The target is a ferredoxin from Paenibacillus mucilaginosus.

Target sequence: MITLKGRQGSKTVEPETGFTIVDMALKHGVEWGFSCLRGTCSRCRCQVVEGAEHLSAPTDEELDNLGDEEIEEGFRLGCQATVRSAGAVTIVHKPYF

Starting nanobody, numbered sequentially along the chain: QVQLVESGGGLVQAGDSLRLSCAASGRTSDIRALGWFRQAPGKERERVASINILSGSTDYADSVKGRFTISRDNAKRTLYLQMNTLKPEDTAVYYCAASYYYDALYWGQGTQVTVSS

The predicted pose of the binder on its target:
């Protein structure tokens, strides 16, 4: 089960392999910020507080825009992070603004 | 912490340009993003533009895209907003904002921009 904590509320949903975090938020009606979907605007920035092992590895765009320190603290870009396996995951939308 | 002081606001006519400045002082090393927000009377504060400190990537609200340009001068610790082709609907108090690594947001006092038709 994946818990998506968005701007106006949260939902716990079934994991869907191959979906980005933004894809899942949109499918299940969780308000989540995004604009470019290319990992450059950071509107989709989020923090993985549980279950990072069930998500894809950080992309070059994520490293460029978040940096190593944020990545080590579990920050991801929701348009880049993809579900790769089933398991408990908790993700909180945390845009810079 | 950080102190943010905006300047450059004023009264202009539609079609004019104006450049806002935001001087940052104090503890600036942990800032991850800088931005401009605005608030018109009776409206919620809205994001206008932002810049990622690490990558330099910029982001704009649709209403200002192509007209406004955010930039910064690291040596002077100054954030800028170049506002071209101003419209009466751009009238607002403009705020500089800084976002830190751990979700702390800091705001300036604001500078008034008034665009007459």
């Amino acid at each position: 089960m994946i818990t998506l904590k968005g701007r106006q509320g949260s939902k716990t949903v079934e994991p869907e392999t191959g979906f980005t975090i933004v894809d899942m938020a949109l499918k299940h009606g969780v308000e989540w910020g995004f604009s470019c979907l290319r990992g450059t605007c950071s509107r989709c920035r989020c923090q993985v507080v549980e279950g990072a092992e069930h998500l894809s590895a950080p992309t070059d765009e994520e490293l460029d825009n978040l940096g190593d320190e944020e990545i080590e603290e579990g920050f991801r870009l929701g348009c880049q992070a993809t579900v790769r396996s089933a398991g408990a995951v908790t993700i909180v939308h945390k845009p810079y603004f | 912490q950080v102190q943010l002081v905006e300047s450059g606001g004023g009264l202009v006519q539609a079609g004019d340009s104006l450049r806002l400045s935001c001087a940052a002082s104090g503890r600036t090393s942990d800032i991850r993003a800088l931005g401009w927000f605005r608030q018109a009377p009776g409206k919620e504060r809205e994001r206008v533009a932002s810049i990622n400190i690490l990558s330099g990537s910029t982001d704009y609200a649709d209403s200002v895209k192509g007209r406004f340009t955010i930039s910064r001068d690291n040596a002077k610790r100054t954030l800028y907003l170049q506002m071209n082709t101003l419209k009466p609907e751009d009238t607002a108090v403009y705020y500089c904002a800084a976002s830190y690594y751990y979700d702390a947001l800091y705001w300036g006092q604001g500078t008034q921009v008034t665009v007459s038709s």

All structures and binding effects here are computed, and none has been tested experimentally.

## R32P and A33V

In the binder's CDR1, Arg32 forms salt bridges with the target's Glu69 and Glu70 and rests on Tyr96, while Ala33 touches Tyr96 and Phe97. Would R32P with A33V hurt the binder's grip?

Yes, it is predicted to weaken binding, and no reliable pose emerges. Losing the charge pairing could be responsible, as could the larger valine.

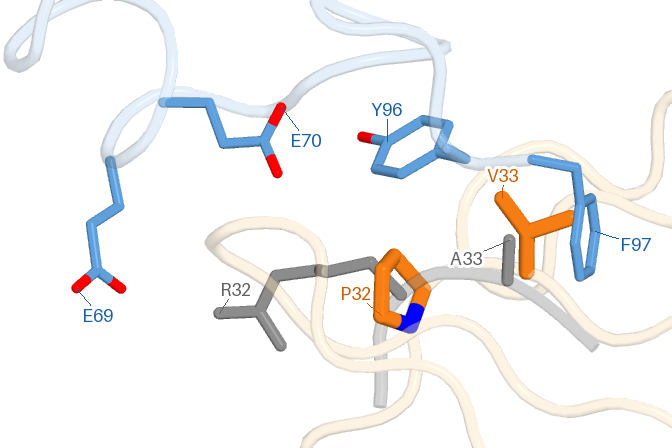
R32P and A33V near the target's Glu69, Glu70, Tyr96 and Phe97, with old side chains gray, new ones orange and target residues blue. These views use one predicted model apiece and draw its polar contacts as dashes; a bond that most other predictions lack is treated as absent in the text.

## L54V and S99D

Leu54 in CDR2 grazes target residues 63 to 67. Ser99 in CDR3 lies against Tyr96 and Phe97 and hydrogen-bonds to Tyr96's backbone. Is L54V with S99D tighter, looser or the same?

Much looser, by prediction, with no dependable pose. Burying a charge beside aromatic rings may be costly, though the valine could contribute.

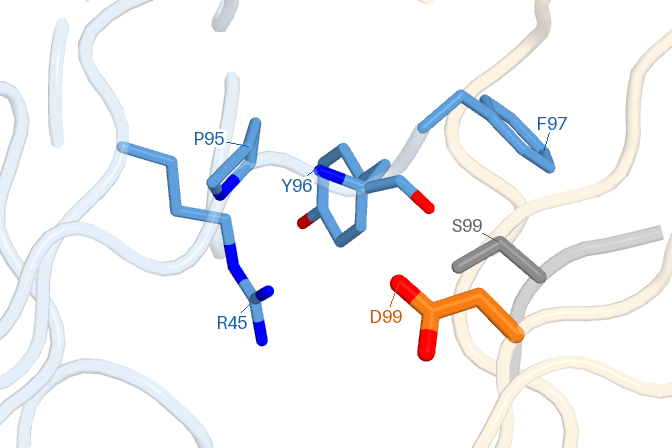
S99D beside the target's Arg45, Pro95, Tyr96 and Phe97.

## S99A

How does S99A, which removes the hydroxyl that bonds to the target's Tyr96, affect the bound state?

Its predicted stability is essentially unaltered. Alanine still touches Tyr96 and Phe97, so the hydrogen bond seems dispensable. The starting design remains the incumbent.

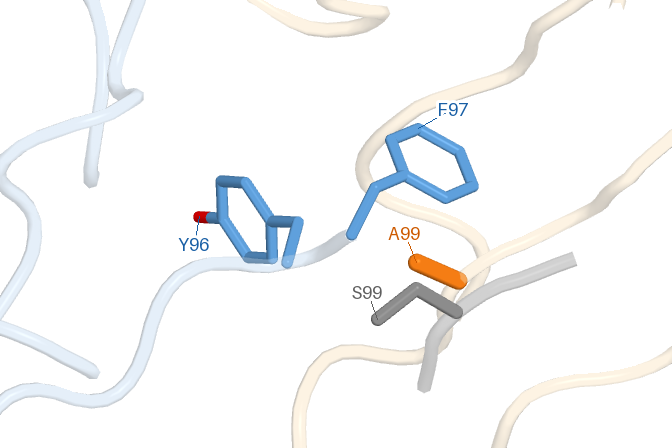
S99A against the target's Tyr96 and Phe97.

## G35L and Y101F

Gly35 in CDR1 brushes the target's Phe97. Tyr101 in CDR3 lies across Glu69, Glu70, Glu73 and Phe75, bonding to Glu69's backbone and, through its own backbone, to Arg45. Does G35L with Y101F bind more tightly than the incumbent?

No, predicted binding is far weaker, and the pose is uncertain. Leucine may crowd Phe97, and phenylalanine lacks tyrosine's hydroxyl, but the two effects can't be separated.

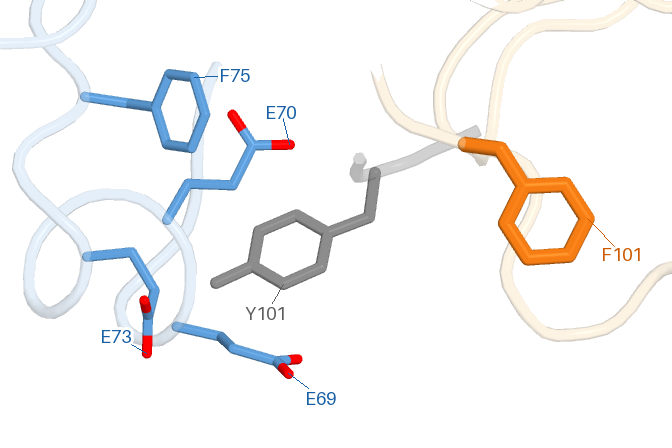
Y101F overlaid on the earlier pose, near the target's Glu69, Glu70, Glu73 and Phe75.

## Y101M

Would Y101M, replacing that same ring over the target's glutamates and Phe75, be a gain or a loss?

A large predicted gain, making this variant the incumbent. Methionine loses the bond to Glu69 but keeps the packing and the backbone bond to Arg45. Elsewhere, the binder's Tyr102 now bonds to Glu73, Arg32 packs against Glu70, and Asn52 against Asn65. A flexible chain probably fits better than a ring, letting its neighbours settle.

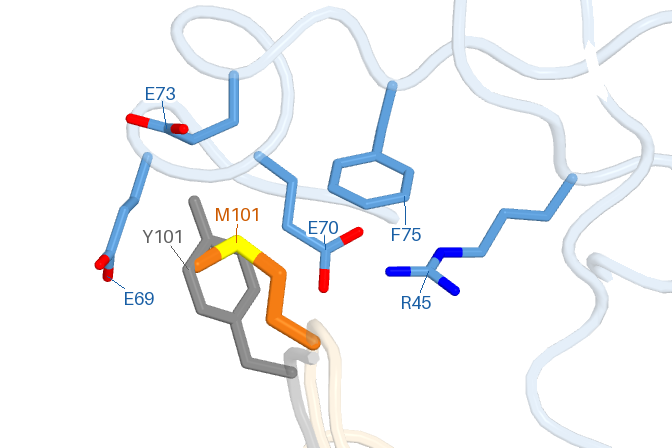
Y101M among the target's Arg45, Glu69, Glu70, Glu73 and Phe75.

## S50W and S99Q

Ser50 in CDR2 and Ser99 both touch the target's Phe97, and Ser99 also contacts Tyr96. What is the binding outcome of S50W with S99Q?

A steep predicted reduction, without a credible pose. Both side chains grow, and the space around Phe97 may be too tight for one or both.

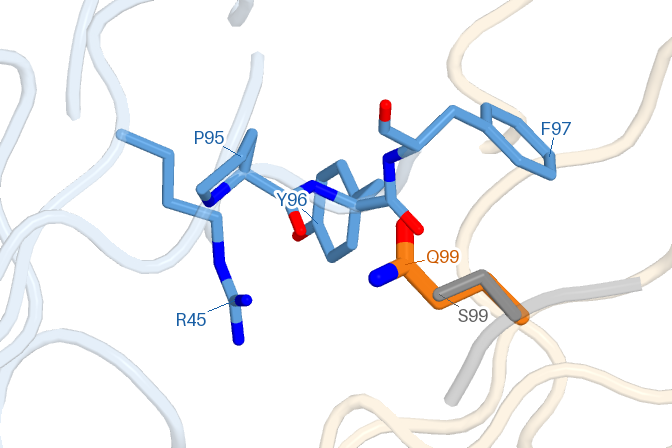
S99Q overlaid on the earlier pose, beside the target's Arg45, Pro95, Tyr96 and Phe97.

## R32L and N52D

Arg32 pairs with the target's Glu69 and Glu70, while Asn52 in CDR2 packs against Asn65 and bonds to its backbone. Would R32L with N52D hurt the grip?

Yes, modelled binding weakens greatly and no pose is trustworthy. Removing a positive charge and adding a negative one probably both suit this acidic surface poorly.

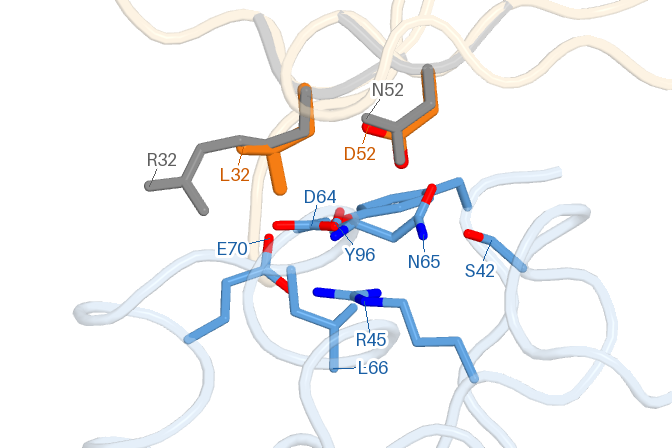
R32L and N52D overlaid on the earlier pose, near the target's Asp64, Asn65, Glu70 and Tyr96.

## S57N and Y100F

Ser57 in CDR2 touches the target's Thr40, and Tyr100 in CDR3 only skims Arg45 and Tyr96. Is S57N with Y100F tighter, looser or the same?

Tighter, by prediction, and both substitutions join the incumbent. Asn57 keeps Thr40 and hydrogen-bonds to Asn65, the binder's Ser55 gains contact with Asp64, and Phe100 stays peripheral. The amide's longer reach is a plausible explanation, though neither substitution is tested alone.

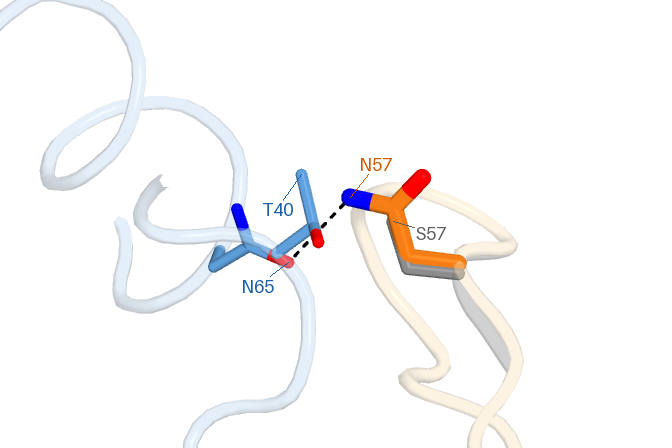
S57N beside the target's Thr40 and Asn65.

## S55N and D59S

In CDR2, Ser55 touches the target's Asp64 and bonds to Asn65, while Asp59 touches Cys41 and forms a salt bridge with Arg43. How do S55N and D59S affect the bound state?

The model has it destabilised. Asn55 bonds to Asn65 and Asp64's backbone, but Ser59 makes no lasting contact, and the binder's Asn52 and Asn57 lose packing. The missing salt bridge may outweigh the added hydrogen bond.

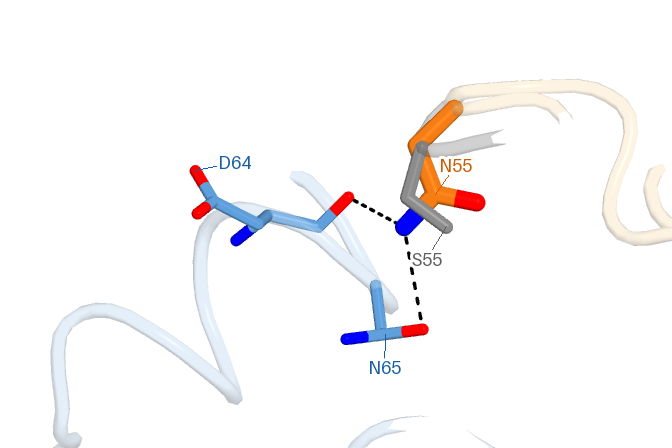
S55N beside the target's Asp64 and Asn65.

## S99A on the updated binder

Ser99 still bonds to the target's Tyr96 and touches Phe97. Does S99A now bind more tightly than the incumbent?

No, predicted binding is essentially unchanged. Alanine again keeps both aromatic contacts, and the serine stays.

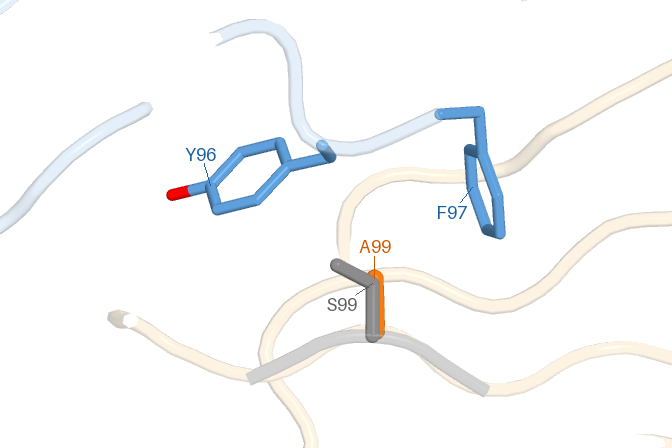
S99A next to the target's Tyr96 and Phe97.

## A33L and L54F

Ala33 sits against the target's Tyr96 and Phe97, and Leu54 grazes Asp64 through Gly67. Would A33L with L54F be a gain or a loss?

A heavy predicted loss, leaving no convincing pose. Crowding at position 33 would fit the earlier valine result, but both variants carry a second substitution.

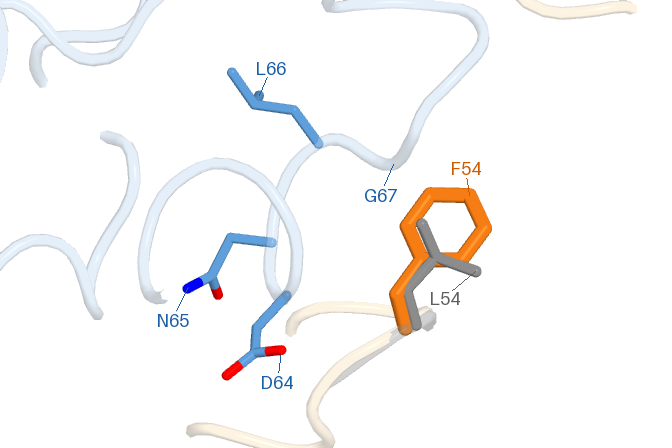
L54F overlaid on the earlier pose, near the target's Asp64, Asn65, Leu66 and Gly67.

## L54V and S55R

Leu54 lightly touches the target's Asp64 through Gly67, and Ser55 bonds to Asn65. What is the outcome of L54V with S55R?

A large reduction in predicted binding, despite new contacts. Val54 packs against Asn65 and Leu66, Arg55 forms a salt bridge with Glu61, and Asn57 bonds to Thr40's backbone. However, position 55 loses its bond to Asn65, and Asn52 and Asp59 lose packing, suggesting that CDR2 shifts unfavorably.

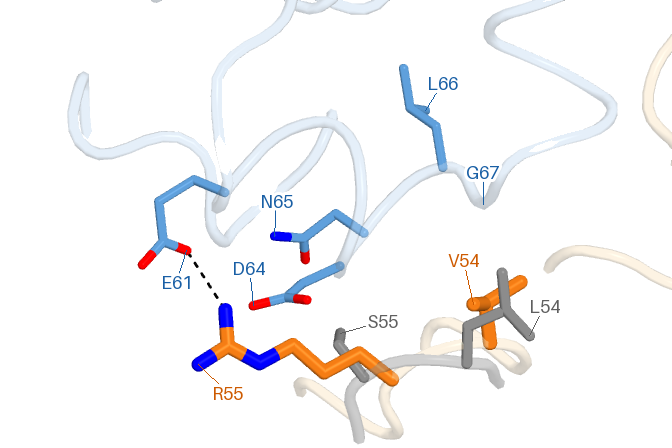
S55R and L54V near the target's Glu61, Asp64, Asn65 and Leu66.

## A104G

Ala104 in CDR3 has no persistent contact with the target. Would A104G hurt the grip?

No, binding is expected to hold steady. Glycine makes no lasting contact either, and the incumbent keeps its alanine.

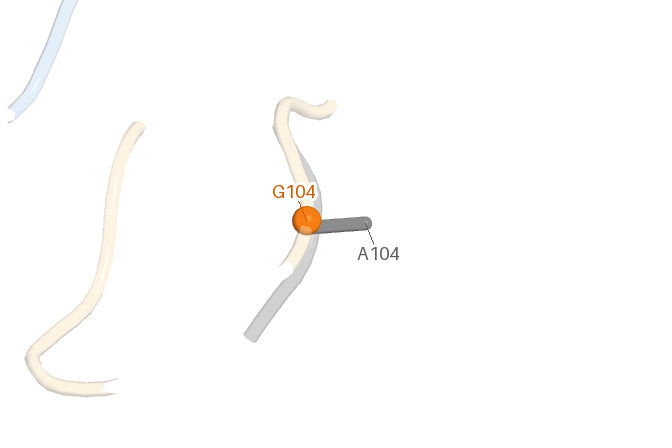
A104G, with no target residue close enough to draw.

## S99A and L105P

Ser99 contacts the target's Tyr96 and Phe97, and Leu105 in CDR3 also leans on Phe97. Is S99A with L105P tighter, looser or the same?

Tighter in the model, and both are carried forward. Ala99 and Pro105 keep the same packing partners. Since S99A alone is neutral on this background, the proline probably makes the difference. The contacts don't show why, though it may stiffen the loop.

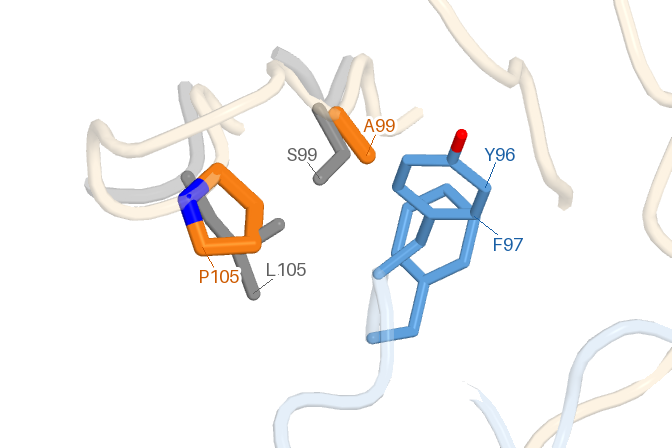
S99A and L105P around the target's Tyr96 and Phe97.

## N52D and S55T

Asn52 and Ser55 both hydrogen-bond to the target's Asn65. How do N52D and S55T affect the bound state?

It is predicted to be strongly destabilised. Asp52 bonds to Ser42 instead, and Thr55 merely touches Asn65. Asn57 trades packing on Thr40 for a bond to its backbone, while the binder's Arg47 and Asp59 lose packing against Arg43 and Cys41. Disrupting the network around Asn65 is the likely cost.

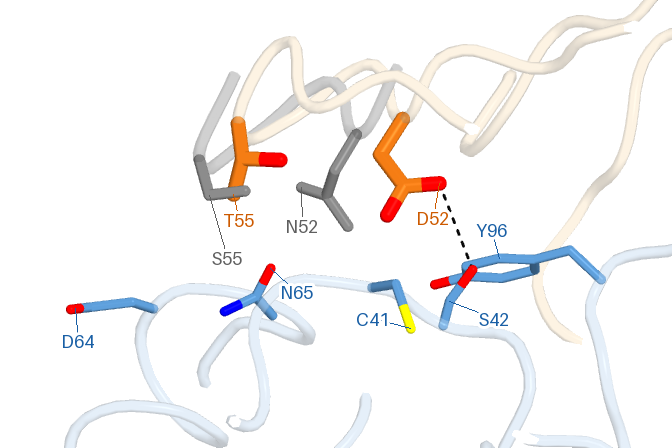
N52D and S55T near the target's Ser42, Asp64 and Asn65.

## M101Y and Y102D

Met101 covers the target's Glu69, Glu70, Glu73 and Phe75. Tyr102 bonds to Gln47 and Glu73 and rests on Phe75. Does M101Y with Y102D bind more tightly?

No, computed binding is far weaker. Tyr101 misses Glu69, and Asp102 has no stable contact. Both probably hurt: tyrosine has already fared worse than methionine here, and aspartate puts a negative charge near Glu73.

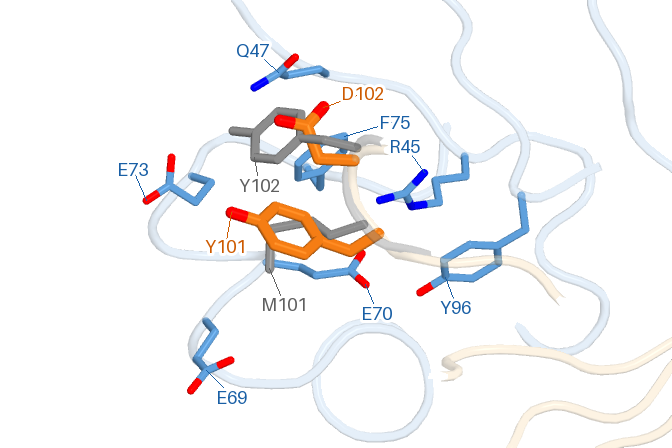
M101Y and Y102D near the target's Gln47, Glu69, Glu73 and Phe75.

## G35L and L54G

Gly35 brushes the target's Phe97, and Leu54 skims Asp64 through Gly67. Would G35L with L54G be a gain or a loss?

A large predicted loss. Leu35 and the binder's Trp107 now touch Phe97, but Ala33 no longer does, and Gly54 only grazes Asp64. Leucine may displace Phe97, or glycine may loosen CDR2.

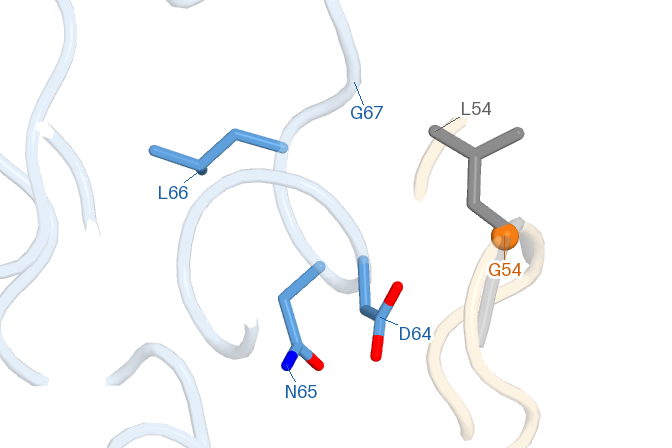
L54G beside the target's Asp64, Asn65, Leu66 and Gly67.

## M101W

Met101 lies over the target's three glutamates and Phe75, with its backbone bonded to Arg45. What is the outcome of M101W?

A sharp predicted reduction. Tryptophan keeps those contacts, but the binder's Tyr102 loses its bond to Gln47. As with tyrosine, a rigid ring seems to leave its neighbour less well placed.

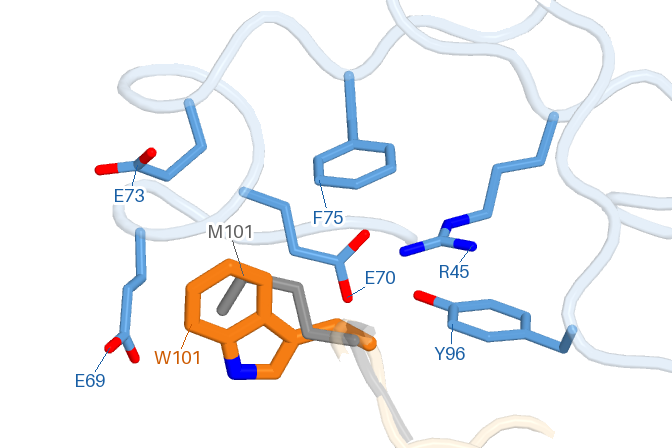
M101W among the target's Arg45, Glu69, Glu70, Glu73 and Phe75.

## What this target wants

The best design carries S57N, S99A, Y100F, Y101M and L105P. It is predicted to bind far better than the start, with a confidently modelled interface.

Final sequence: QVQLVESGGGLVQAGDSLRLSCAASGRTSDIRALGWFRQAPGKERERVASINILSGNTDYADSVKGRFTISRDNAKRTLYLQMNTLKPEDTAVYYCAAAFMYDAPYWGQGTQVTVSS

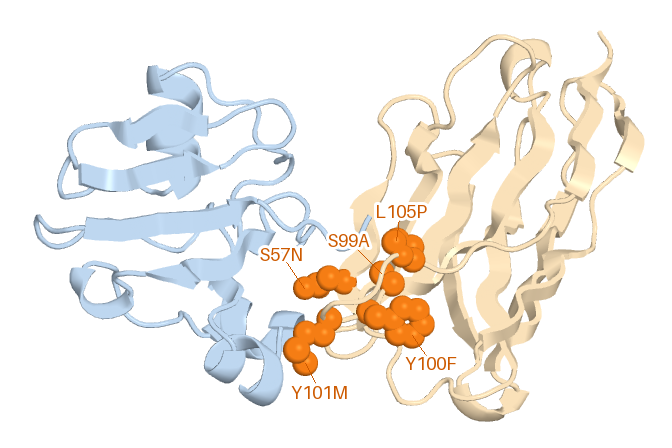
The final complex, with the target pale blue, the binder pale orange and changed side chains as orange spheres.

The predictions favor compact binder residues around the target's Tyr96 and Phe97: Ala33, Gly35, Ala97, alanine or serine at 99, and Pro105, alongside the framework's Phe37. Over the acidic helix and Phe75, they favor flexible Met101, with Tyr102 bonding to Gln47 and Glu73 and positively charged Arg32 pairing with Glu69 and Glu70. In CDR2, they favor neutral, polar Asn52, Ser55 and Asn57 around the target's Asn65, with Asp59 facing Arg43.

They disfavor tyrosine or tryptophan at 101. They also point away from bulk at 33, 35, 50 and 99, negative charge at 52, 99 and 102, and replacing Leu54, although that evidence comes from paired substitutions.